The target was an FMN-binding domain-containing protein from Bacillota, with this sequence: MSTLKDGVYKGSFDAILVAADVTVTVEGSKIKSIKIEKHRNEKGKSAEAITDRVIAEQSIEVDTISGATNSSKVILKAIENALTQNSKKDNK

The starting minibinder read: SLSPAEEARILRRAKRWVVRRIRAKMPELLPLAERMVKGAKNLKQMDDVIDELTGEIRKKQAQ

All the structures and binding effects that follow were predicted by computer, and none was measured in a laboratory.

In the first trial, for the binder carrying Lys25Gln and Asp51His, predicted association was strongly disfavored relative to the starting design, which stayed the incumbent, the best so far. Position 25 still touched the target's Ile16. Asp51, on the binder's third helix, had hydrogen-bonded to the target backbone at Asn70 and Ser71, whereas histidine engaged only Asn70. A small carboxylate suits the exposed backbone amides at the start of a helix, so losing it was the likelier problem.

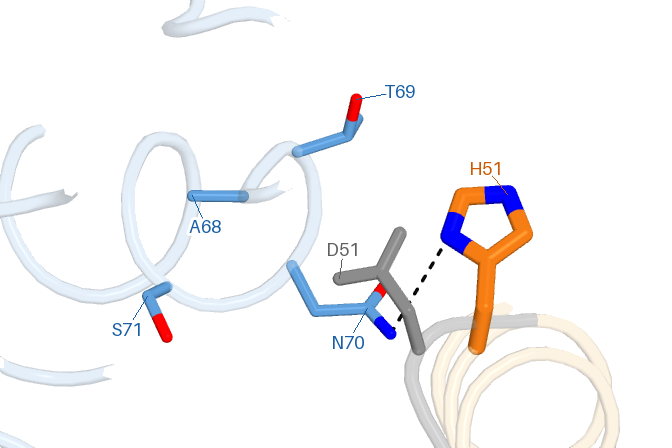
Asp51His beside target Ala68, Thr69, Asn70 and Ser71, with the old side chain gray, the new one orange and target residues blue. In every panel, a dashed line is a polar contact in that particular model; some don't hold up in repeat predictions, and the text doesn't count them.

When Gln61Met and Ala62Glu went into the binder, predicted affinity rose, and this became the incumbent. Position 61 traded a hydrogen bond to the backbone of target Asp14 for packing against Phe13 and Ala15, a nonpolar surface suited to flexible methionine. Position 62 made no lasting contact before or after, so methionine was the more plausible contributor, though it was never tried alone.

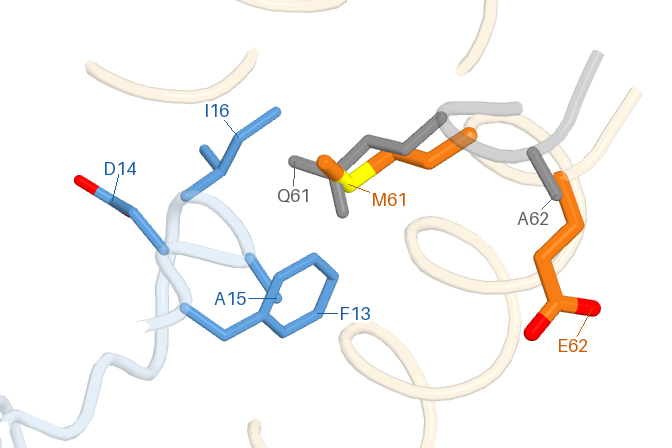
Gln61Met and Ala62Glu with target residues Phe13 through Ile16.

In the next calculation, Arg21Phe, Ile22Trp, Ile50Leu and Asp51Leu appeared to compromise binding severely, and the binder could not be placed reliably. In the incumbent, Arg21 hydrogen-bonded to the backbone of target Ile16, and Asp51 to that of Thr69, Asn70 and Ser71. Nonpolar side chains could do neither job, and tryptophan may have crowded target Leu17, where Ile22 had rested.

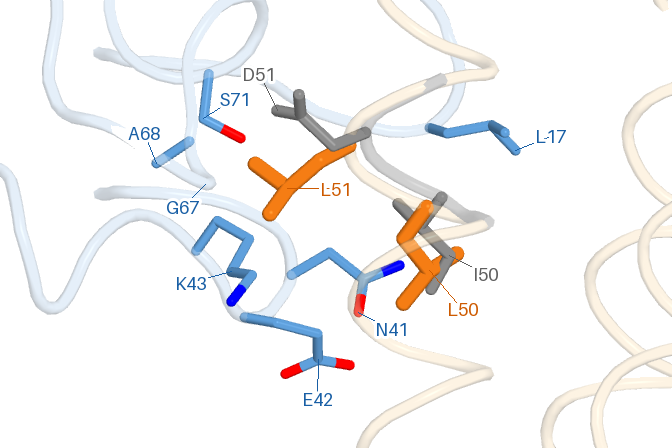
Asp51Leu and Ile50Leu laid onto the earlier pose, near target Leu17, Asn41, Ala68 and Ser71.

Checked in silico, Arg21Met with Thr54Gln looked like a major downgrade. Gln54 gained hydrogen bonds to the target backbone at Ala15, Leu17 and Val18. But Met21, on the first helix, only grazed target Ile16 and Leu17, and the unchanged Asp51 lost its hold on Ala68 and on the backbone of Thr69 and Asn70. The new bonds apparently could not repay those losses.

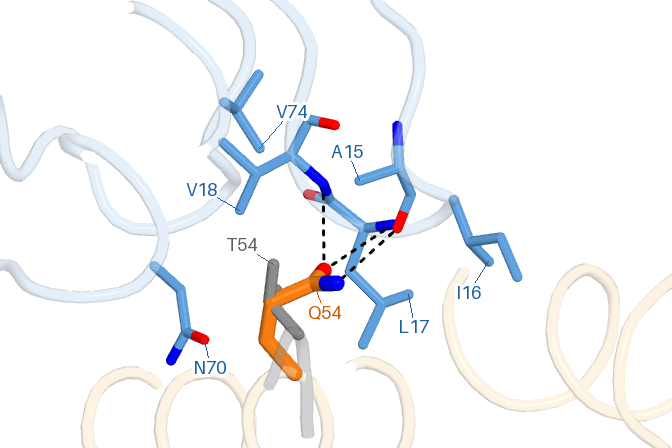
Thr54Gln among target Ala15, Leu17, Val18 and Asn70.

On the fifth trial's prediction, Lys25Tyr and Ile57Val would leave binding about the same, so the incumbent stayed. Tyrosine lay against target Ile16 as lysine had. Valine, one carbon shorter than isoleucine, kept target Ala15 and Ile16 but no longer reached Leu17, suggesting that this particular contact was dispensable.

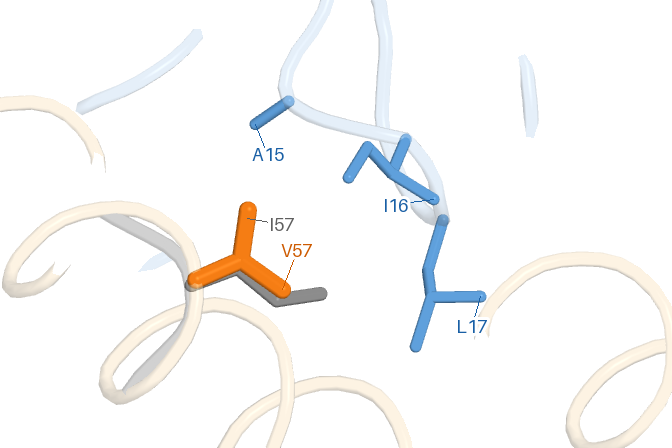
Ile57Val beside target Ala15, Ile16 and Leu17.

For the binder carrying Ile50Tyr and Leu53Met, modelled association was disfavored relative to the incumbent. Ile50 had only brushed the target, while tyrosine settled against its Asn41 and Lys43, and methionine preserved the contact between position 53 and target Leu17. The contacts did not explain this decline.

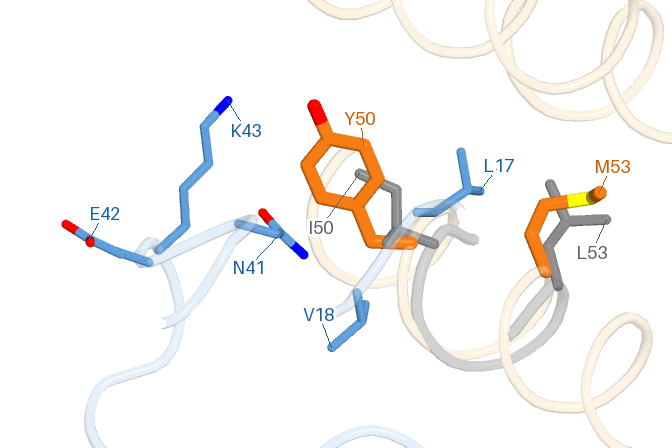
Ile50Tyr and Leu53Met with target Leu17, Asn41 and Lys43.

With Asp47Ser and Ile57Val in the binder, computed affinity roughly held, and the incumbent was kept. Serine largely withdrew from target Lys43, but the binder's neighboring Asp48 formed a salt bridge with that lysine, perhaps compensating. Valine again let go of target Leu17 while retaining Ala15 and Ile16.

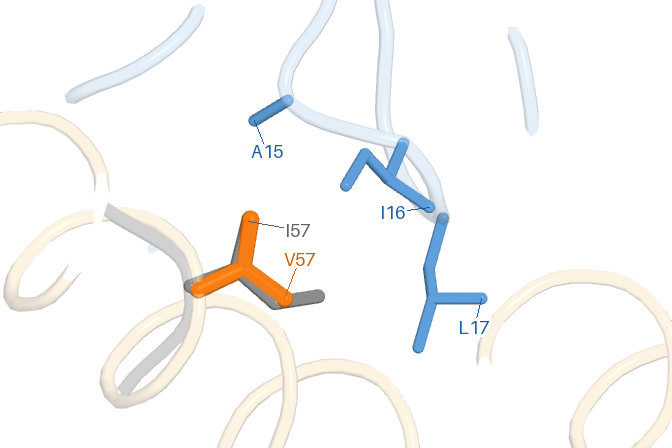
Ile57Val and the target loop residues Ala15, Ile16 and Leu17.

As modelled, Lys25Leu, Ile50Phe, Ile57Leu and Arg58Gln appeared to damage binding badly. No dependable structure emerged, so the new contacts were unknown. Lys25 and Ile57 had both leaned on target Ile16, and Arg58 had hydrogen-bonded to Asn70. Reshaping these contacts while enlarging position 50 may have spoiled the fit.

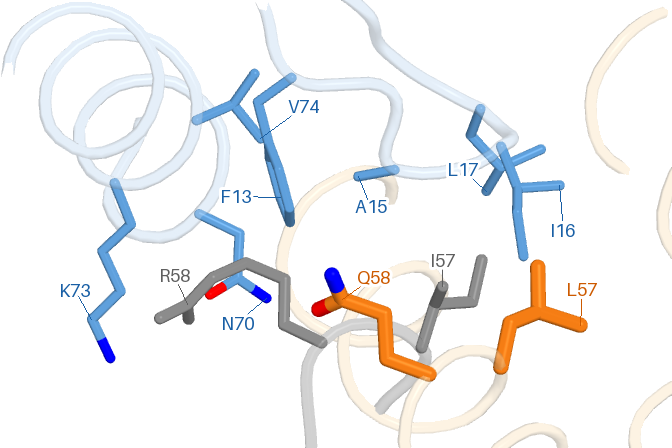
Ile57Leu and Arg58Gln near target Ala15, Ile16, Asn70 and Lys73.

Tested computationally, Asp47Glu, Asp48Pro, Asp51Tyr and Ile57Met looked like a steep step down, with no trustworthy arrangement on the target. Tyrosine removed the carboxylate that had held target Thr69 through Ser71. Proline, which lacks a backbone amide hydrogen, may also have disturbed the third helix, where all four substitutions sat.

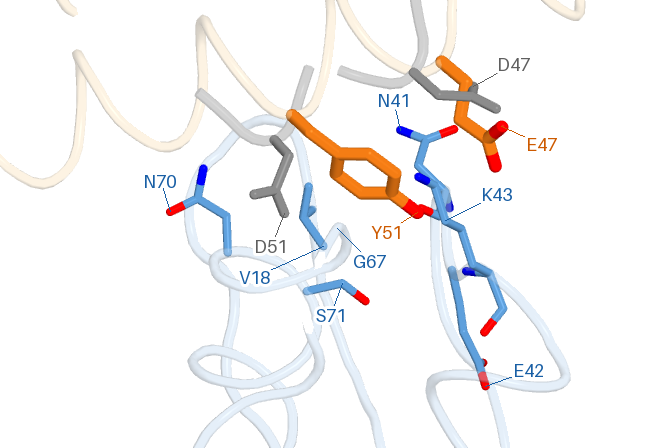
Asp51Tyr and Asp47Glu near target Lys43, Gly67, Asn70 and Ser71.

On the tenth trial's prediction, Arg21Lys and Leu53Pro would make binding far weaker. Both original residues had pressed against target Leu17, and the variant's position was uncertain. Lysine kept the charge but perhaps not arginine's reach to the target's Ile16 backbone, while a mid-helix proline risked a kink.

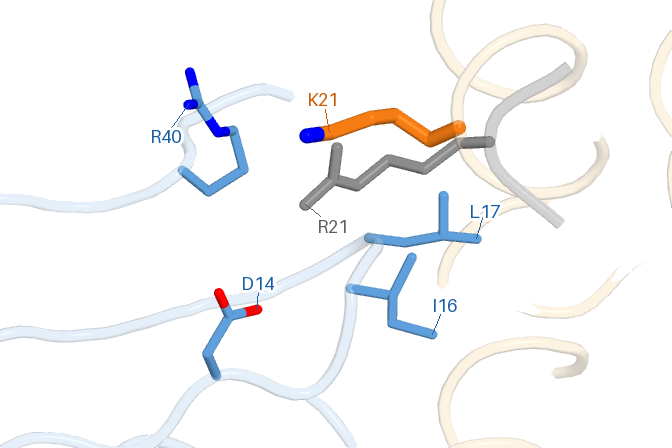
Arg21Lys with target Asp14, Ile16, Leu17 and Arg40.

For the binder carrying Val18Ala, Glu52Asp, Leu53Phe and Gly55Pro, predicted association was heavily disfavored, and no clear binding mode was found. The binder's Val18 and Leu53 had met target Leu17 from different helices. Shrinking one and enlarging the other could have deformed that hydrophobic pocket, and both aspartate and proline tend to weaken a helix from within.

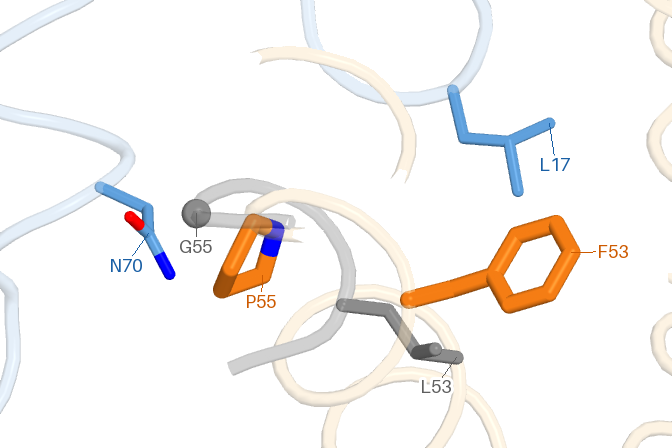
Leu53Phe and Gly55Pro with target Leu17 and Asn70.

When Val18Met, Asp47Glu, Asp51Leu and Gly55Leu were introduced, expected affinity fell sharply, leaving the complex too uncertain to read. Leucine at 51 could not reproduce aspartate's side-chain hydrogen bonds. Added bulk at binder positions 18 and 55, beside target Leu17 and Asn70 respectively, may have compounded the loss.

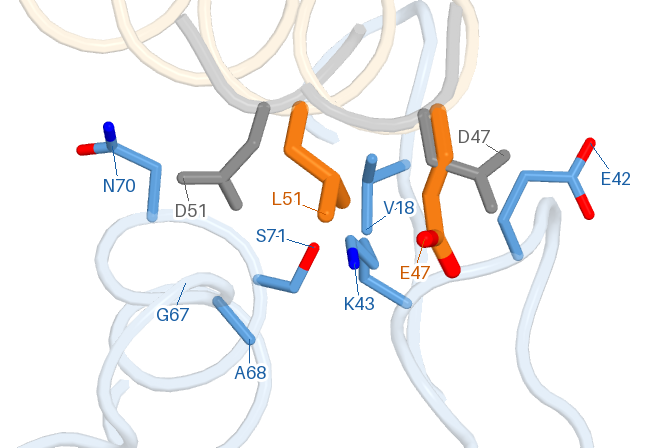
Asp51Leu and Asp47Glu laid onto the earlier pose, near target Lys43, Ala68, Asn70 and Ser71.

By computation, Met26Phe and Arg58His appeared to compromise binding. Phenylalanine, in a binder loop, kept methionine's contact with target Ile16. Histidine lay against target Phe13, giving up arginine's hydrogen bond to Asn70 and its contact with the similarly charged Lys73. Either those losses or the rigid ring at 26 could have outweighed any relief from repulsion.

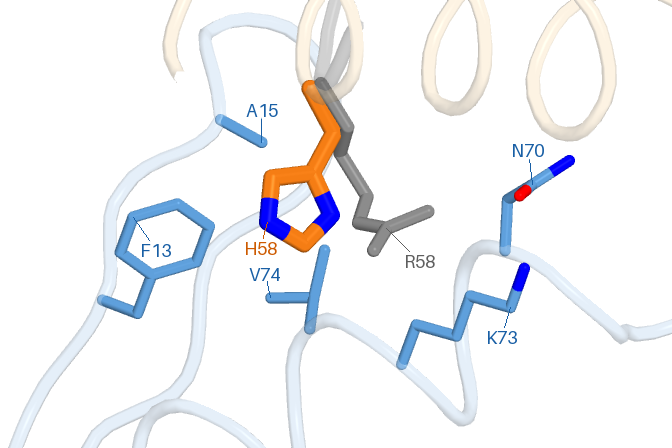
Arg58His among target Phe13, Asn70 and Lys73.

Checked in silico, Arg21Leu, Asp47Gln, Asp51His and Arg58Asp looked like a large downgrade and gave no credible placement. An acid at 58 might in principle have complemented target Lys73. However, the binder had surrendered both Arg21 and Asp51, its links to the target backbone, which probably mattered more.

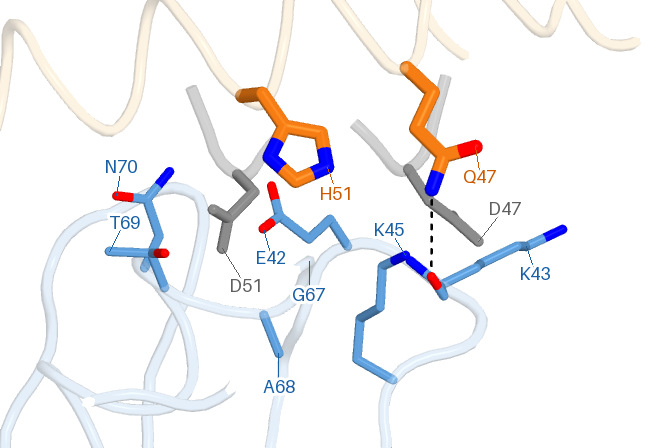
Asp51His and Asp47Gln near target Lys43, Ala68, Thr69 and Asn70.

On the next prediction, Trp17Gln and Met61Tyr would make binding much weaker. The binder's Trp17 had spread its broad ring across target Leu17, Arg40 and Asn41. Glutamine held none of them steadily, and Arg21 also stopped packing against target Ile16. Tyr61 retained target Phe13 and Ala15 and added a hydrogen bond to the Asp14 backbone, so suspicion fell mainly on the missing tryptophan.

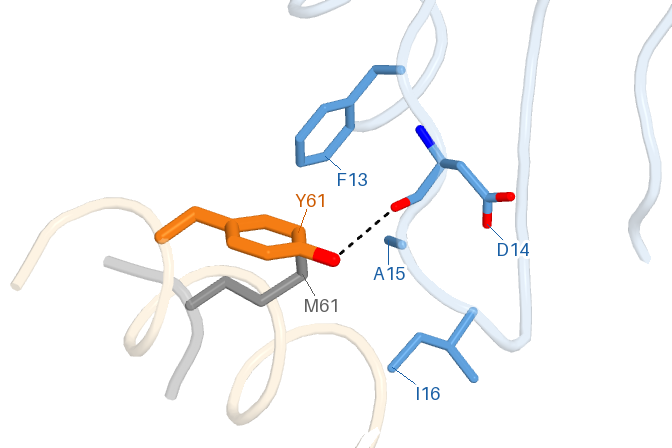
Met61Tyr beside target Phe13, Asp14 and Ala15.

For the binder carrying Asp51Ile and Arg58Ala, computed association was far less favorable than the incumbent's, and its geometry was unresolved. Both original residues had hydrogen-bonded to target Asn70, and neither new side chain could. Given the earlier replacements at 51, loss of the aspartate seemed the likelier cause.

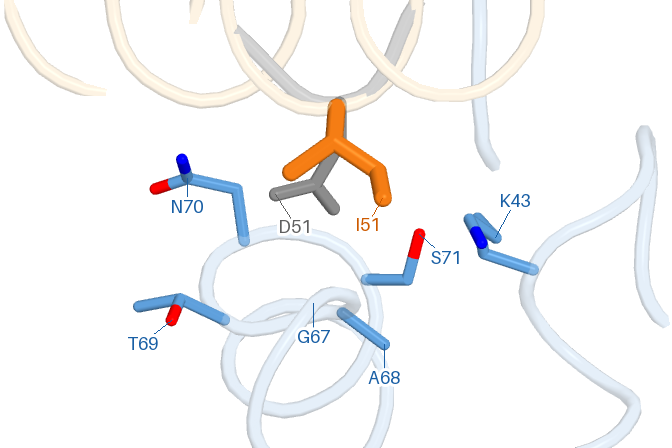
Asp51Ile laid onto the earlier pose, beside target Lys43 and Gly67 through Ser71.

When the binder took Asp48Ala, Asp51Leu, Thr54Val and Gly55Pro, predicted affinity dropped steeply. Leu51 still touched target Asn70 and bonded to it through its own backbone, but the bonds to the target's backbone vanished. Val54 kept target Val18 and lost Asn70, and Arg58 released Asn70 and Lys73. Fresh packing of Pro55 against target Asn70 and of Ile50 against Leu17 seemed a poor exchange for that polar network.

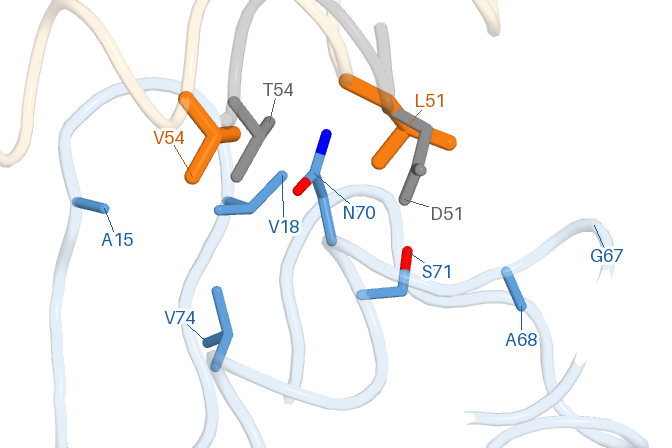
Asp51Leu and Thr54Val with target Val18, Ala68, Asn70 and Ser71.

As modelled, Ala14Arg, Asp47Ser, Ile57Val and Arg58Ile appeared to boost binding, and this variant became the incumbent. Arg14 reached from the first helix to hydrogen-bond with target Asn41, where alanine had made no stable contact. Ile58 gave up the bond to target Asn70 and only skimmed the surface, but it removed a positive charge beside Lys73. Ser47 and Val57 loosened their contacts as before, when the pair had been about neutral, so the gain probably came from position 14, position 58 or both.

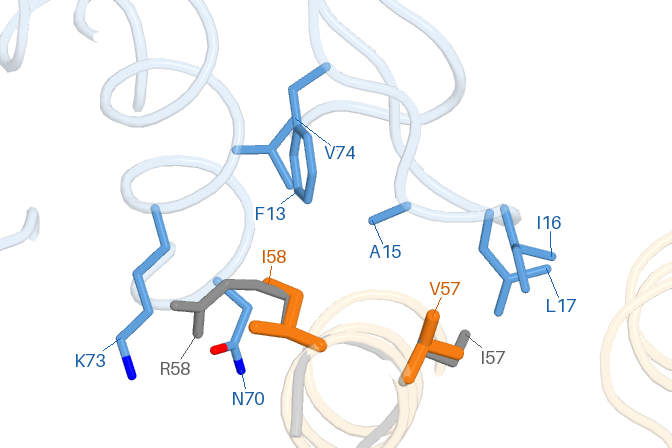
Arg58Ile and Ile57Val near target Phe13, Ala15, Ile16, Asn70 and Lys73.

Tested computationally against that new incumbent, Arg21Leu, Met26Tyr, Ile50Leu and Asp51Phe looked like a severe downgrade. The binder shifted: Leu50 and Phe51 now met target Leu17, while its own Trp17 and Val18 slid from Leu17 to Ile16. Tyr26 and Thr54 found the target backbone at Asp14 and Ala15, but the hydrogen bonds of Arg21 and Asp51 were gone, suggesting that they had helped keep the binder in register.

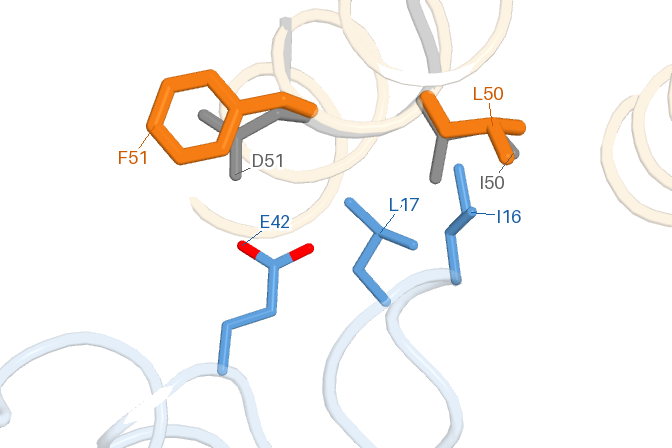
Asp51Phe and Ile50Leu with target Ile16, Leu17 and Glu42, the old binder laid onto the new pose.

The best design overall came from the eighteenth trial and was predicted to bind better than the start, with a confidently modelled interface. It carried Ala14Arg, Asp47Ser, Ile57Val, Arg58Ile, Gln61Met and Ala62Glu, and read: SLSPAEEARILRRRKRWVVRRIRAKMPELLPLAERMVKGAKNLKQMSDVIDELTGEVIKKMEQ

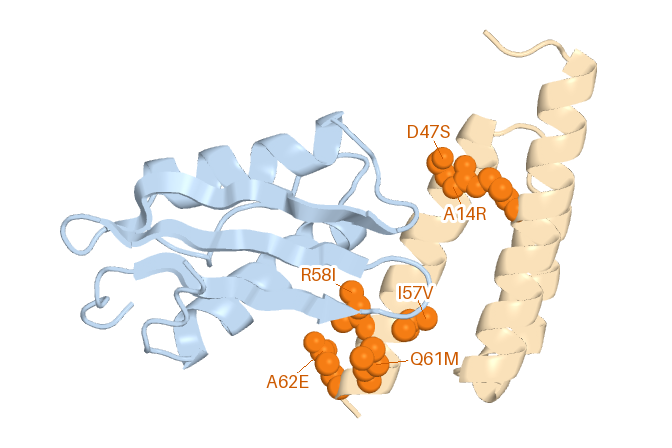
The whole final complex, with the target pale blue, the binder pale orange and side chains that differ from the start as orange spheres.

So what did this target want? The predictions favored a hydrophobic cradle for its Ile16 and Leu17, built from binder Trp17, Val18, Ile22, Met26 and Leu53, with valine or isoleucine at 57. Around it they favored precise polar contacts: aspartate at 51 for the target backbone from Thr69 to Ser71, arginine at 21 for the Ile16 backbone, and a compact threonine at 54 against target Val18 and Asn70. The improved designs added methionine at 61 over target Phe13, then arginine at 14 toward Asn41 and an uncharged isoleucine at 58 near Lys73. Binder positions 25 and 47 seemed to allow some variation.

Substitutions always came in groups, so these assignments remained inferences. Still, every variant that replaced Asp51 or Arg21, or put proline in the third helix, was predicted to bind far worse, as was the one lacking Trp17, and aromatic rings at 50 or 53 appeared only in losing designs. The predictions favored preserving that center and seeking gains at its edges.